# Reshaping a nanobody against a DUF4399 protein

The target is a DUF4399 domain-containing protein from Gammaproteobacteria, possibly just one domain of it.

Target sequence: MRYFTLLALSAALVAGTAFADDPAKPAAAPAPTKAPHGAKVFFDGLKSGATVGQDLTVKFGAKGIAIKPSAENAPNSCHHHLLIDVADLPPGNAPIPNDATHKHYGKGQTEDTIHLAPGDHTLQLDCADAAHMQFNPPLVSKKITVHVK

Starting nanobody: DVQLVESGGGLVHPGGSLRLSCAASGRTSDLDFMGWFRQAPGKDREFVAAILLSNGFAYYADSVQGRFTISRDNDKNSVYLQMNSLKPEDTAVYYCAARDEDWPALNDQDYKYWGRGTQVTVSS

Here is the predicted structure of the unmutated complex.
């Protein structure tokens, strides 16, 4: 996956006339920032262990931070990514992925109806700043499991 | 449809500077993210720099960070790549690329629209 190629920082090359570029980042993104103190994101009304249908409406809650479109670049704000069946959080030095298991809500959406195959699925929110970066430390919900019939 | 036209390529000595321009035309209101890729002879096309048109956050390949600066002028539907401290390894055809999603894609496969390219040659 693309974000795995962004893993390492290494010492800048000593020889040469270049500015102090750091060649260890394959693709430089804006640095992660801190979320407001006490900020939380959570699933509103959905508890771990719930039995649900295949078409599930998920509501995304937040406290201590505003949910805004990324395009607005508002201070003290973020937008949701929904991680579906993702074991480990993405690396913090790359944008949060936008794909089938890392759904992107960049217009400030606070709910969605998603389709899940029957069986157990994990869900977790990972809120991103306007550059689509995780905060440091990440602003994430508890990971919950739903049982889809 | 969207068309992208690059300009500003050329020949320059090592340590020199060039400024590339990319003008978009057509259905430009659908564009959300624009940038540059480059391809040297015998190599894969690689990401150089790109910018979110909505808020101006920019993303750079490590090999160009600190030397290149991407900027935008949304009134002219244009992006620019200021290339400073050029090295022979920057020699390539530079392609403007754009996509209609507000997320910072780094793989060329995620870009929908492409220019024809402009040659940049850095040599003594």
């Amino acid at each position: 996956m693309r974000y795995f190629t962004l893993l390492a920082l290494s010492a800048a090359l000593v020889a040469g006339t270049a500015f102090a570029d750091d060649p260890a980042k394959p693709a430089a993104a804006p640095a992660p920032t801190k979320a407001p103190h006490g900020a939380k994101v959570f699933f509103d009304g959905l508890k771990s262990g719930a039995t649900v249908g295949q078409d599930l409406t998920v509501k995304f809650g937040a406290k201590g931070i505003a949910i805004k479109p990324s395009a607005e670049n508002a201070p003290n704000s973020c937008h949701h990514h929904l991680l579906i069946d993702v074991a480990d959080l993405p690396p913090g030095n790359a944008p949060i992925p936008n794909d089938a298991t890392h759904k992107h809500y960049g217009k400030g959406q606070t709910e969605d109806t998603i389709h899940l195959a029957p069986g157990d699925h994990t869900l977790q929110l990972d809120c991103a700043d306007a550059a689509h970066m995780q905060f440091n430390p990440p602003l994430v919900s508890k990971k919950i499991t739903v049982h889809v019939k | 449809d969207v068309q992208l036209v690059e300009s500003g390529g050329g020949l320059v000595h090592p340590g020199g500077s060039l400024r590339l321009s990319c003008a978009a035309s057509g259905r430009t209101s659908d564009l959300d993210f624009m940038g540059w890729f480059r391809q040297a002879p015998g190599k894969d096309r690689e990401f150089v720099a790109a910018i979110l048109l909505s808020n101006g956050f920019a993303y750079y390949a490590d090999s160009v960070q600190g030397r290149f600066t991407i900027s935008r002028d949304n009134d002219k539907n244009s992006v620019y790549l200021q290339m400073n401290s050029l090295k022979p390894e920057d020699t390539a055809v530079y392609y403007c690329a754009a996509r209609d999603e507000d997320w910072p894609a780094l793989n060329d496969q995620d870009y929908k629209y492409w220019g024809r390219g402009t040659q940049v040659t850095v040599s003594s």

The site is mostly loops, including the target's proline- and alanine-rich P23–P30 and P95–N98, beside the strand histidines H81, H104 and H132. Numbering is sequential along each chain, with no antibody scheme. All structures and outcomes here are computer predictions, untested in the lab.

Each mutant carries several swaps in the binder and is compared with the template, the best design so far.

## D100T, W103Y, L106F

Problem: In CDR3, W103 packs against target R2, I96, P97, N98, H104 and H132, L106 touches target A27, and D100 has no steady partner. What do these swaps do?

Solution: The mutant comes out behind in the prediction. Y103 gains target H81 but loses R2 and P97, while F106 adds target P95. The binder shifts and its D102 loses a hydrogen bond to target S70, which may contribute.

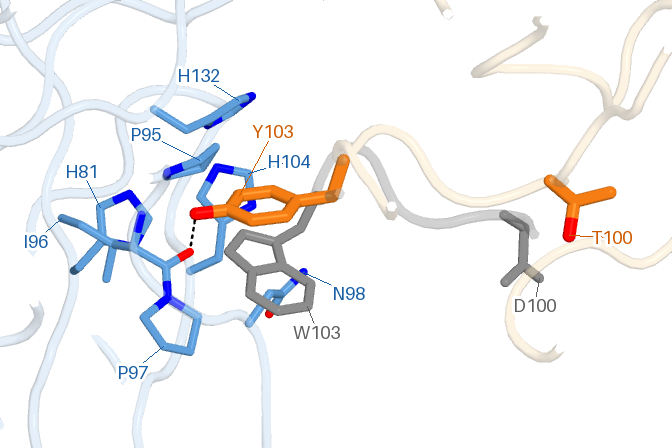
W103Y and D100T near target I96 and H132, with old side chains gray, new ones orange and target residues blue. In every panel, a dashed line is a polar contact in that particular model; a bond that most other predictions lack is treated as absent in the text.

## N55G, W103Y, Q109E

Problem: N55 in CDR2 hydrogen-bonds to the backbone of target S70 and A130, while Q109 has no stable contact. How do these swaps fare alongside W103Y?

Solution: Predicted affinity is far lower. G55 only grazes target N73, and Y103 gains target H81 but gives up R2, P97 and packing on I96. These losses alone need not explain the drop.

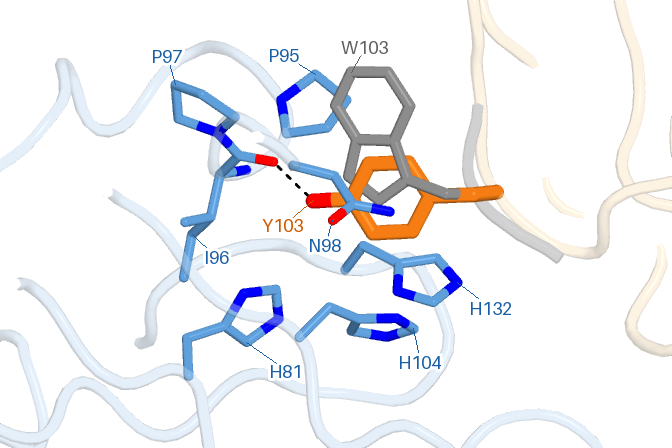
W103Y near target H81, N98 and H104.

## W103Y, L106F, K112A

Problem: K112 in CDR3 has no lasting partner. What if its charge goes while both contact residues, W103 and L106, change?

Solution: The combination is predicted to weaken binding greatly. The binder shifts, F106 adds target P95, and Y103 touches less of the target's I96 loop. No swap can be singled out.

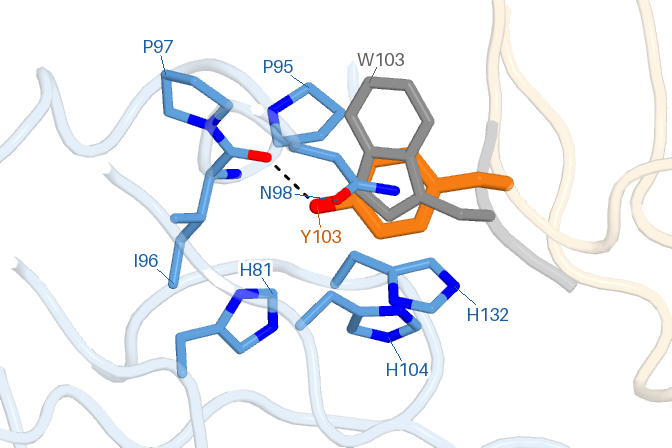
W103Y beside target I96, P97 and H132.

## L52I, S54Y, N107K

Problem: In CDR2, L52 brushes target A130 and H132, and S54 rests on target A71. N107 in CDR3 grazes target R2. Is there room for these replacements?

Solution: The mutant falls far behind in the prediction, with no reliable placement. Tyrosine may crowd target A71, or lysine repel target R2.

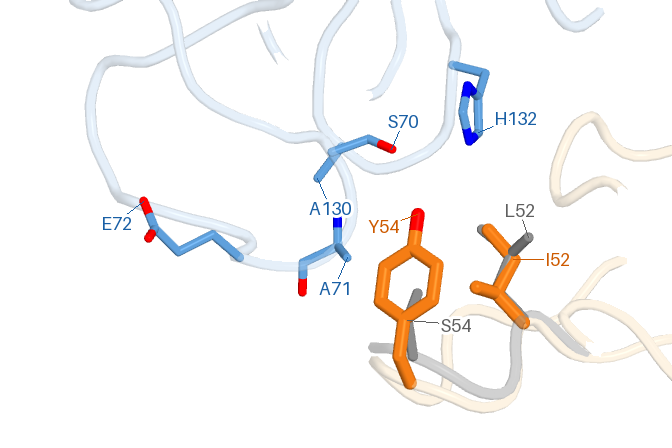
S54Y and L52I overlaid on the template's pose near target A71 and A130.

## F57N, Y59W, L106H

Problem: In CDR2, F57 packs against target P30, N73, A130 and A131. Y59 lies on target A29, P30 and P95 and hydrogen-bonds to the A131 backbone. Can both change, along with L106?

Solution: Predicted affinity drops sharply, and the docking is uncertain. Aromatic rings suit proline surfaces, so asparagine probably sacrifices packing, while tryptophan lacks tyrosine's hydroxyl.

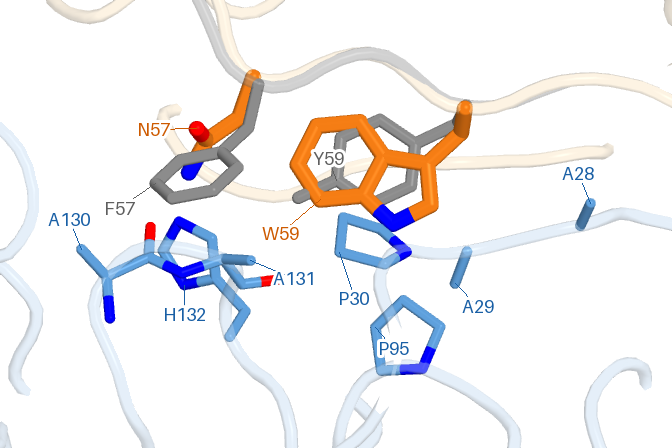
Y59W and F57N overlaid on the template's pose near target P30 and A131.

## Y59W, W103F, P104K

Problem: P104 in CDR3 sits against target P95 and H132. What happens with lysine there and different rings at Y59 and W103?

Solution: Modelled binding is much weaker, with no dependable arrangement. Phenylalanine cannot donate W103's hydrogen bond to the target's I96 backbone, and losing proline may loosen CDR3.

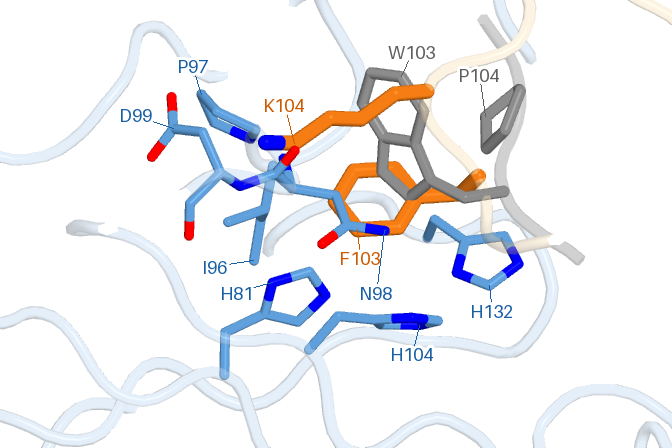
W103F and P104K overlaid on the template's pose near target I96 and H132.

## L52Y, Y59V, A105E

Problem: L52 makes light contact, Y59 covers target P30 and P95, and A105 in CDR3 has no steady partner. Can aromatic bulk move from position 59 to 52?

Solution: This mutant comes out far behind in the prediction and finds no convincing fit. Valine is probably too short to replace Y59's packing and offers no side-chain hydrogen bond.

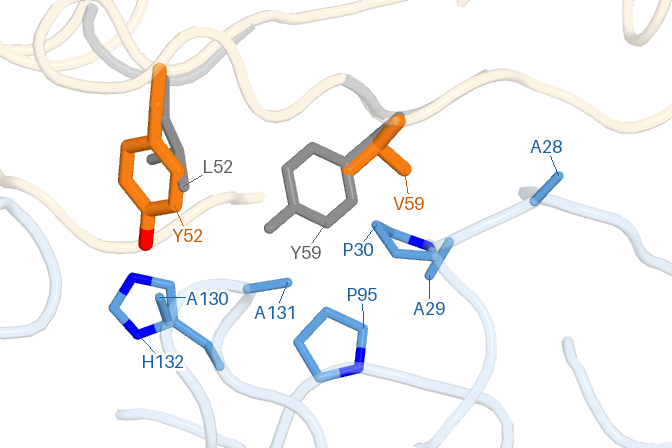
Y59V and L52Y overlaid on the template's pose near target P30 and H132.

## A58S, P104T, L106I

Problem: A58 in CDR2 skims target A28 and P30, while P104 and L106 meet target P95 and A27 respectively. How do modest changes in size play out?

Solution: They are predicted to weaken binding severely, leaving the position unresolved. Side chains that branch near the backbone may distort CDR3.

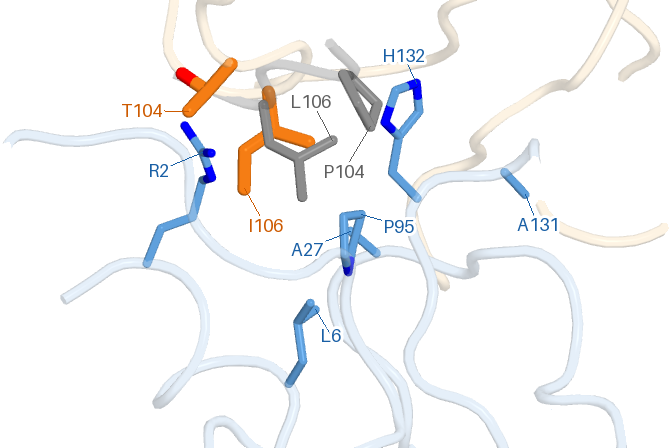
P104T and L106I overlaid on the template's pose near target P95 and A27.

## L52R, F57V, Y59N

Problem: F57 and Y59 both pack against target P30, and L52 lies near target H132. What follows from smaller residues and an arginine?

Solution: Predicted affinity is much lower, and no trustworthy complex emerges. Removing both rings probably strips away CDR2's main packing surface.

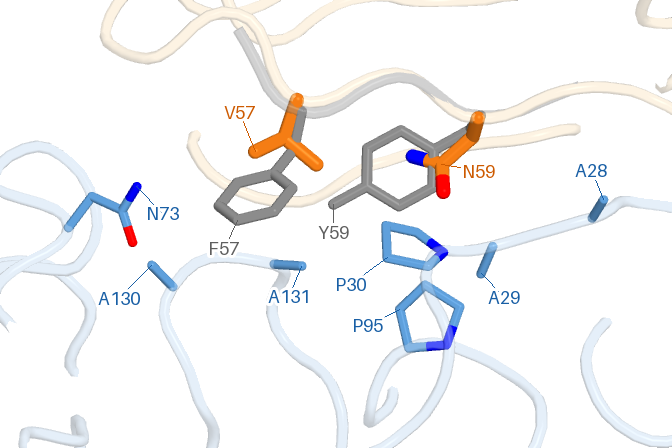
Y59N and F57V overlaid on the template's pose near target P30 and A131.

## D32G, N55G, W103Y

Problem: D32 in CDR1 has no steady contact, whereas N55 and W103 hydrogen-bond to target backbone. What does this combination do?

Solution: It comes out ahead in the prediction and becomes the template. G32 has no partner, G55 grazes target N73, and Y103 packs against target H81, N98, H104 and H132 while bonding to the I96 backbone. The binder shifts, and its D102 releases target S70.

The contacts don't explain the gain. N55G and W103Y fared badly with Q109E, so D32G may help indirectly, perhaps through loop flexibility, though no mutant isolates it.

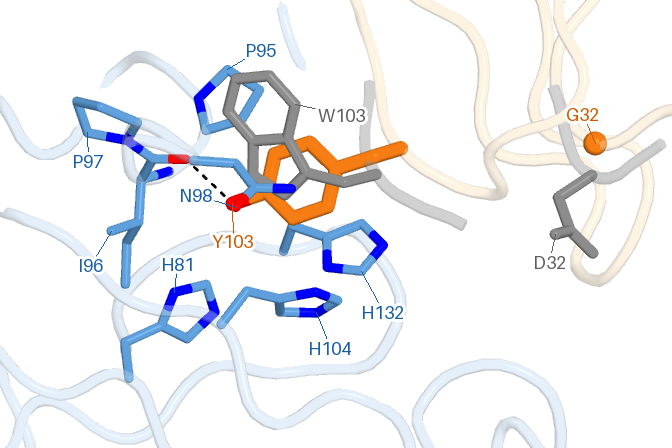
W103Y and D32G, with target H81, I96 and H132.

## L52E, S54G, F57R

Problem: L52 now brushes target A130, A131 and H132, S54 rests on target A71, and F57 covers target P30. How does CDR2 take two charges and a glycine?

Solution: Modelled affinity falls steeply, with no credible docking. Charges are probably costly to bury against alanine and proline.

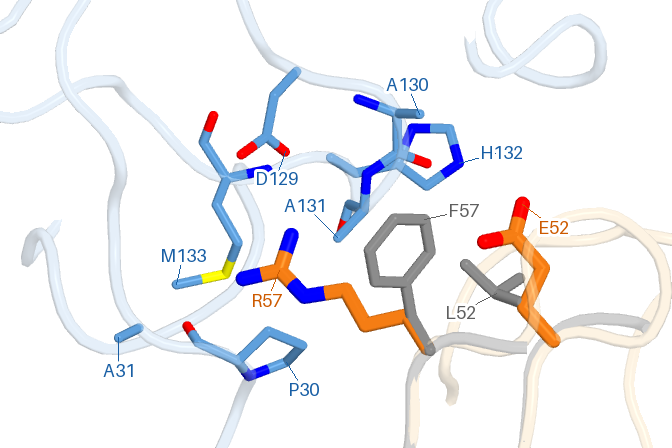
F57R and L52E overlaid on the template's pose near target P30 and A130.

## L52N, Y59W, N107W

Problem: L52 touches the target lightly, N107 no longer has a steady contact, and Y59 still bonds to target A131. What do an asparagine and two tryptophans bring?

Solution: The mutant lands far behind in the prediction, its placement uncertain. Every Y59W mutant has done so, suggesting a poor fit, though other swaps always accompany it.

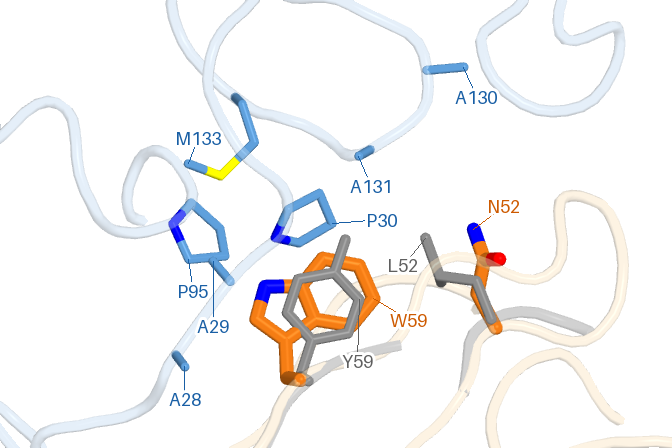
Y59W and L52N overlaid on the template's pose near target P95 and A131.

## L52T, D102M, Y103F

Problem: L52 skims target A130, D102's backbone bonds to target H132, and Y103 bonds to target I96. What if CDR3 becomes less polar and L52 smaller?

Solution: The swaps are predicted to weaken binding heavily, and no reliable pose remains. Phenylalanine lacks the hydroxyl that presumably reaches the target's backbone.

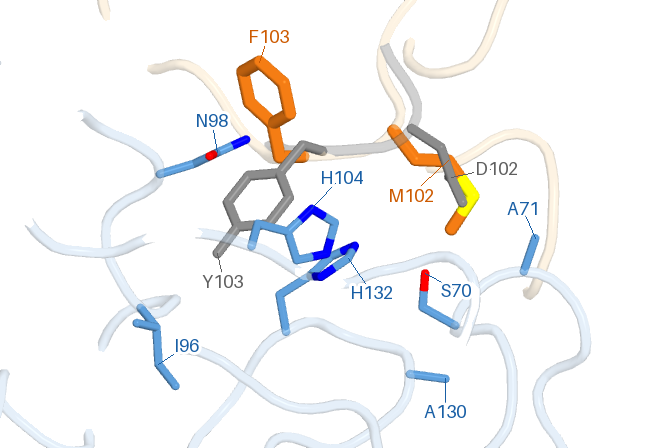
Y103F and D102M overlaid on the template's pose near target I96 and H132.

## F33A, L106F, Q109E

Problem: L106 packs against target A27, while Q109 and CDR1's F33 have no stable partners. How do these swaps behave on the current template?

Solution: Predicted affinity is higher, and this mutant becomes the template. F106 packs against target A24, P26 and P95, while A33 and E109 stay unengaged. Framework Y60 and D62 settle onto target A27 and A28, though D62 leaves target P26 and binder P104 leaves target H132.

The ring plausibly suits the prolines, but L106F also appears in two losing mutants, so any benefit seems to depend on context.

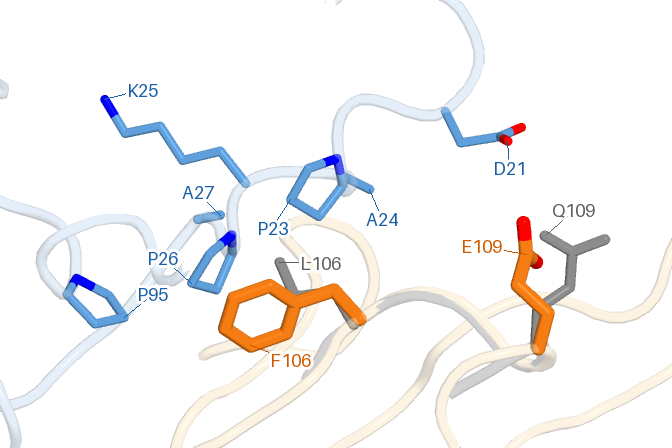
L106F and Q109E, with target A24, P26 and P95.

## D30S, D100K, E109Q

Problem: D30 in CDR1 and D100 and E109 in CDR3 all lack steady contacts. Does their charge matter?

Solution: Predicted affinity is about the same, and the template stays. The replacements find no partners, and F106 loses target A24. These charges seem to matter little.

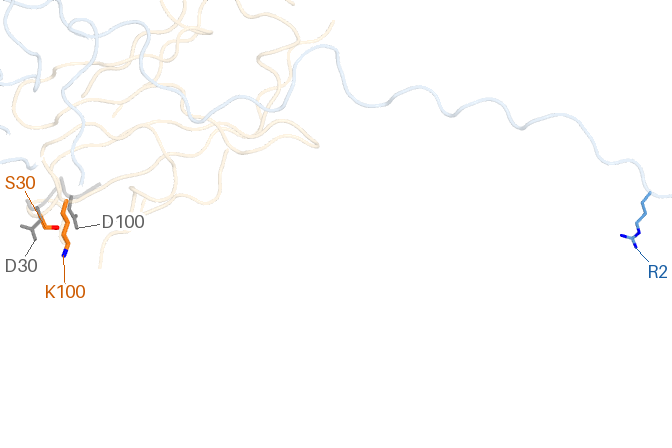
D100K and D30S, with target R2.

## F57I, D102N, Y103N

Problem: F57 packs against target P30, D102's backbone bonds to target H132, and Y103 lies among the target's histidines. Can non-aromatic residues and a neutral amide serve?

Solution: The mutant comes out far behind in the prediction, without a believable fit. Isoleucine and asparagine probably cannot replace the broad ring surfaces.

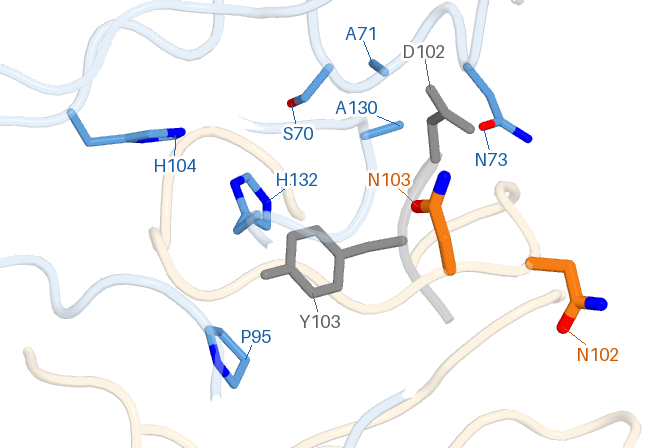
Y103N and D102N overlaid on the template's pose near target H104 and H132.

## The resulting design

The best design carries D32G, F33A, N55G, W103Y, L106F and Q109E. Its predicted binding is far stronger than the start's, with a confidently modelled interface.

Final sequence: DVQLVESGGGLVHPGGSLRLSCAASGRTSDLGAMGWFRQAPGKDREFVAAILLSGGFAYYADSVQGRFTISRDNDKNSVYLQMNSLKPEDTAVYYCAARDEDYPAFNDEDYKYWGRGTQVTVSS

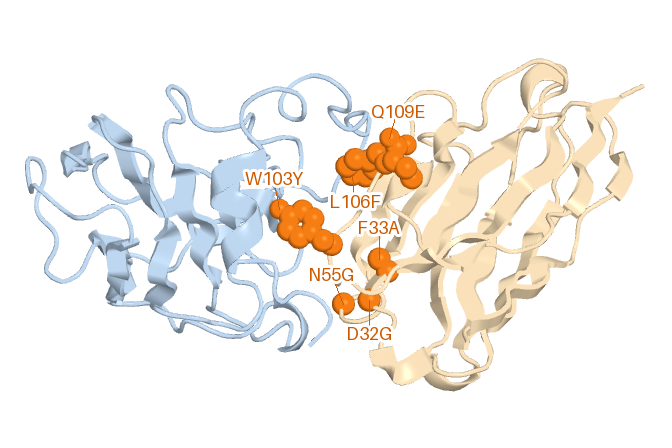
The final complex, with target pale blue, binder pale orange and changed side chains as orange spheres.

## What this target wants

The predictions favor aromatic rings on the target's proline- and alanine-rich loops: binder F57 and Y59 around target P30 and A131, and, in the final context, F106 against target A24, P26 and P95. Binder position 103 appears to need a ring that can donate a hydrogen bond to the target's I96 backbone, as tyrosine and tryptophan do.

Binder P104 on target P95, a small residue at 54, and backbone bonds from D102 and framework Y60 complete the interface. Small residues at CDR1 positions 32 and 33 accompany the predicted gains without steady contact.

The predictions disfavor mutants that replace L52, F57, Y59 or P104, add charge to CDR2, or remove the hydrogen-bonding ring at 103. Since swaps always come in groups, each preference remains an inference.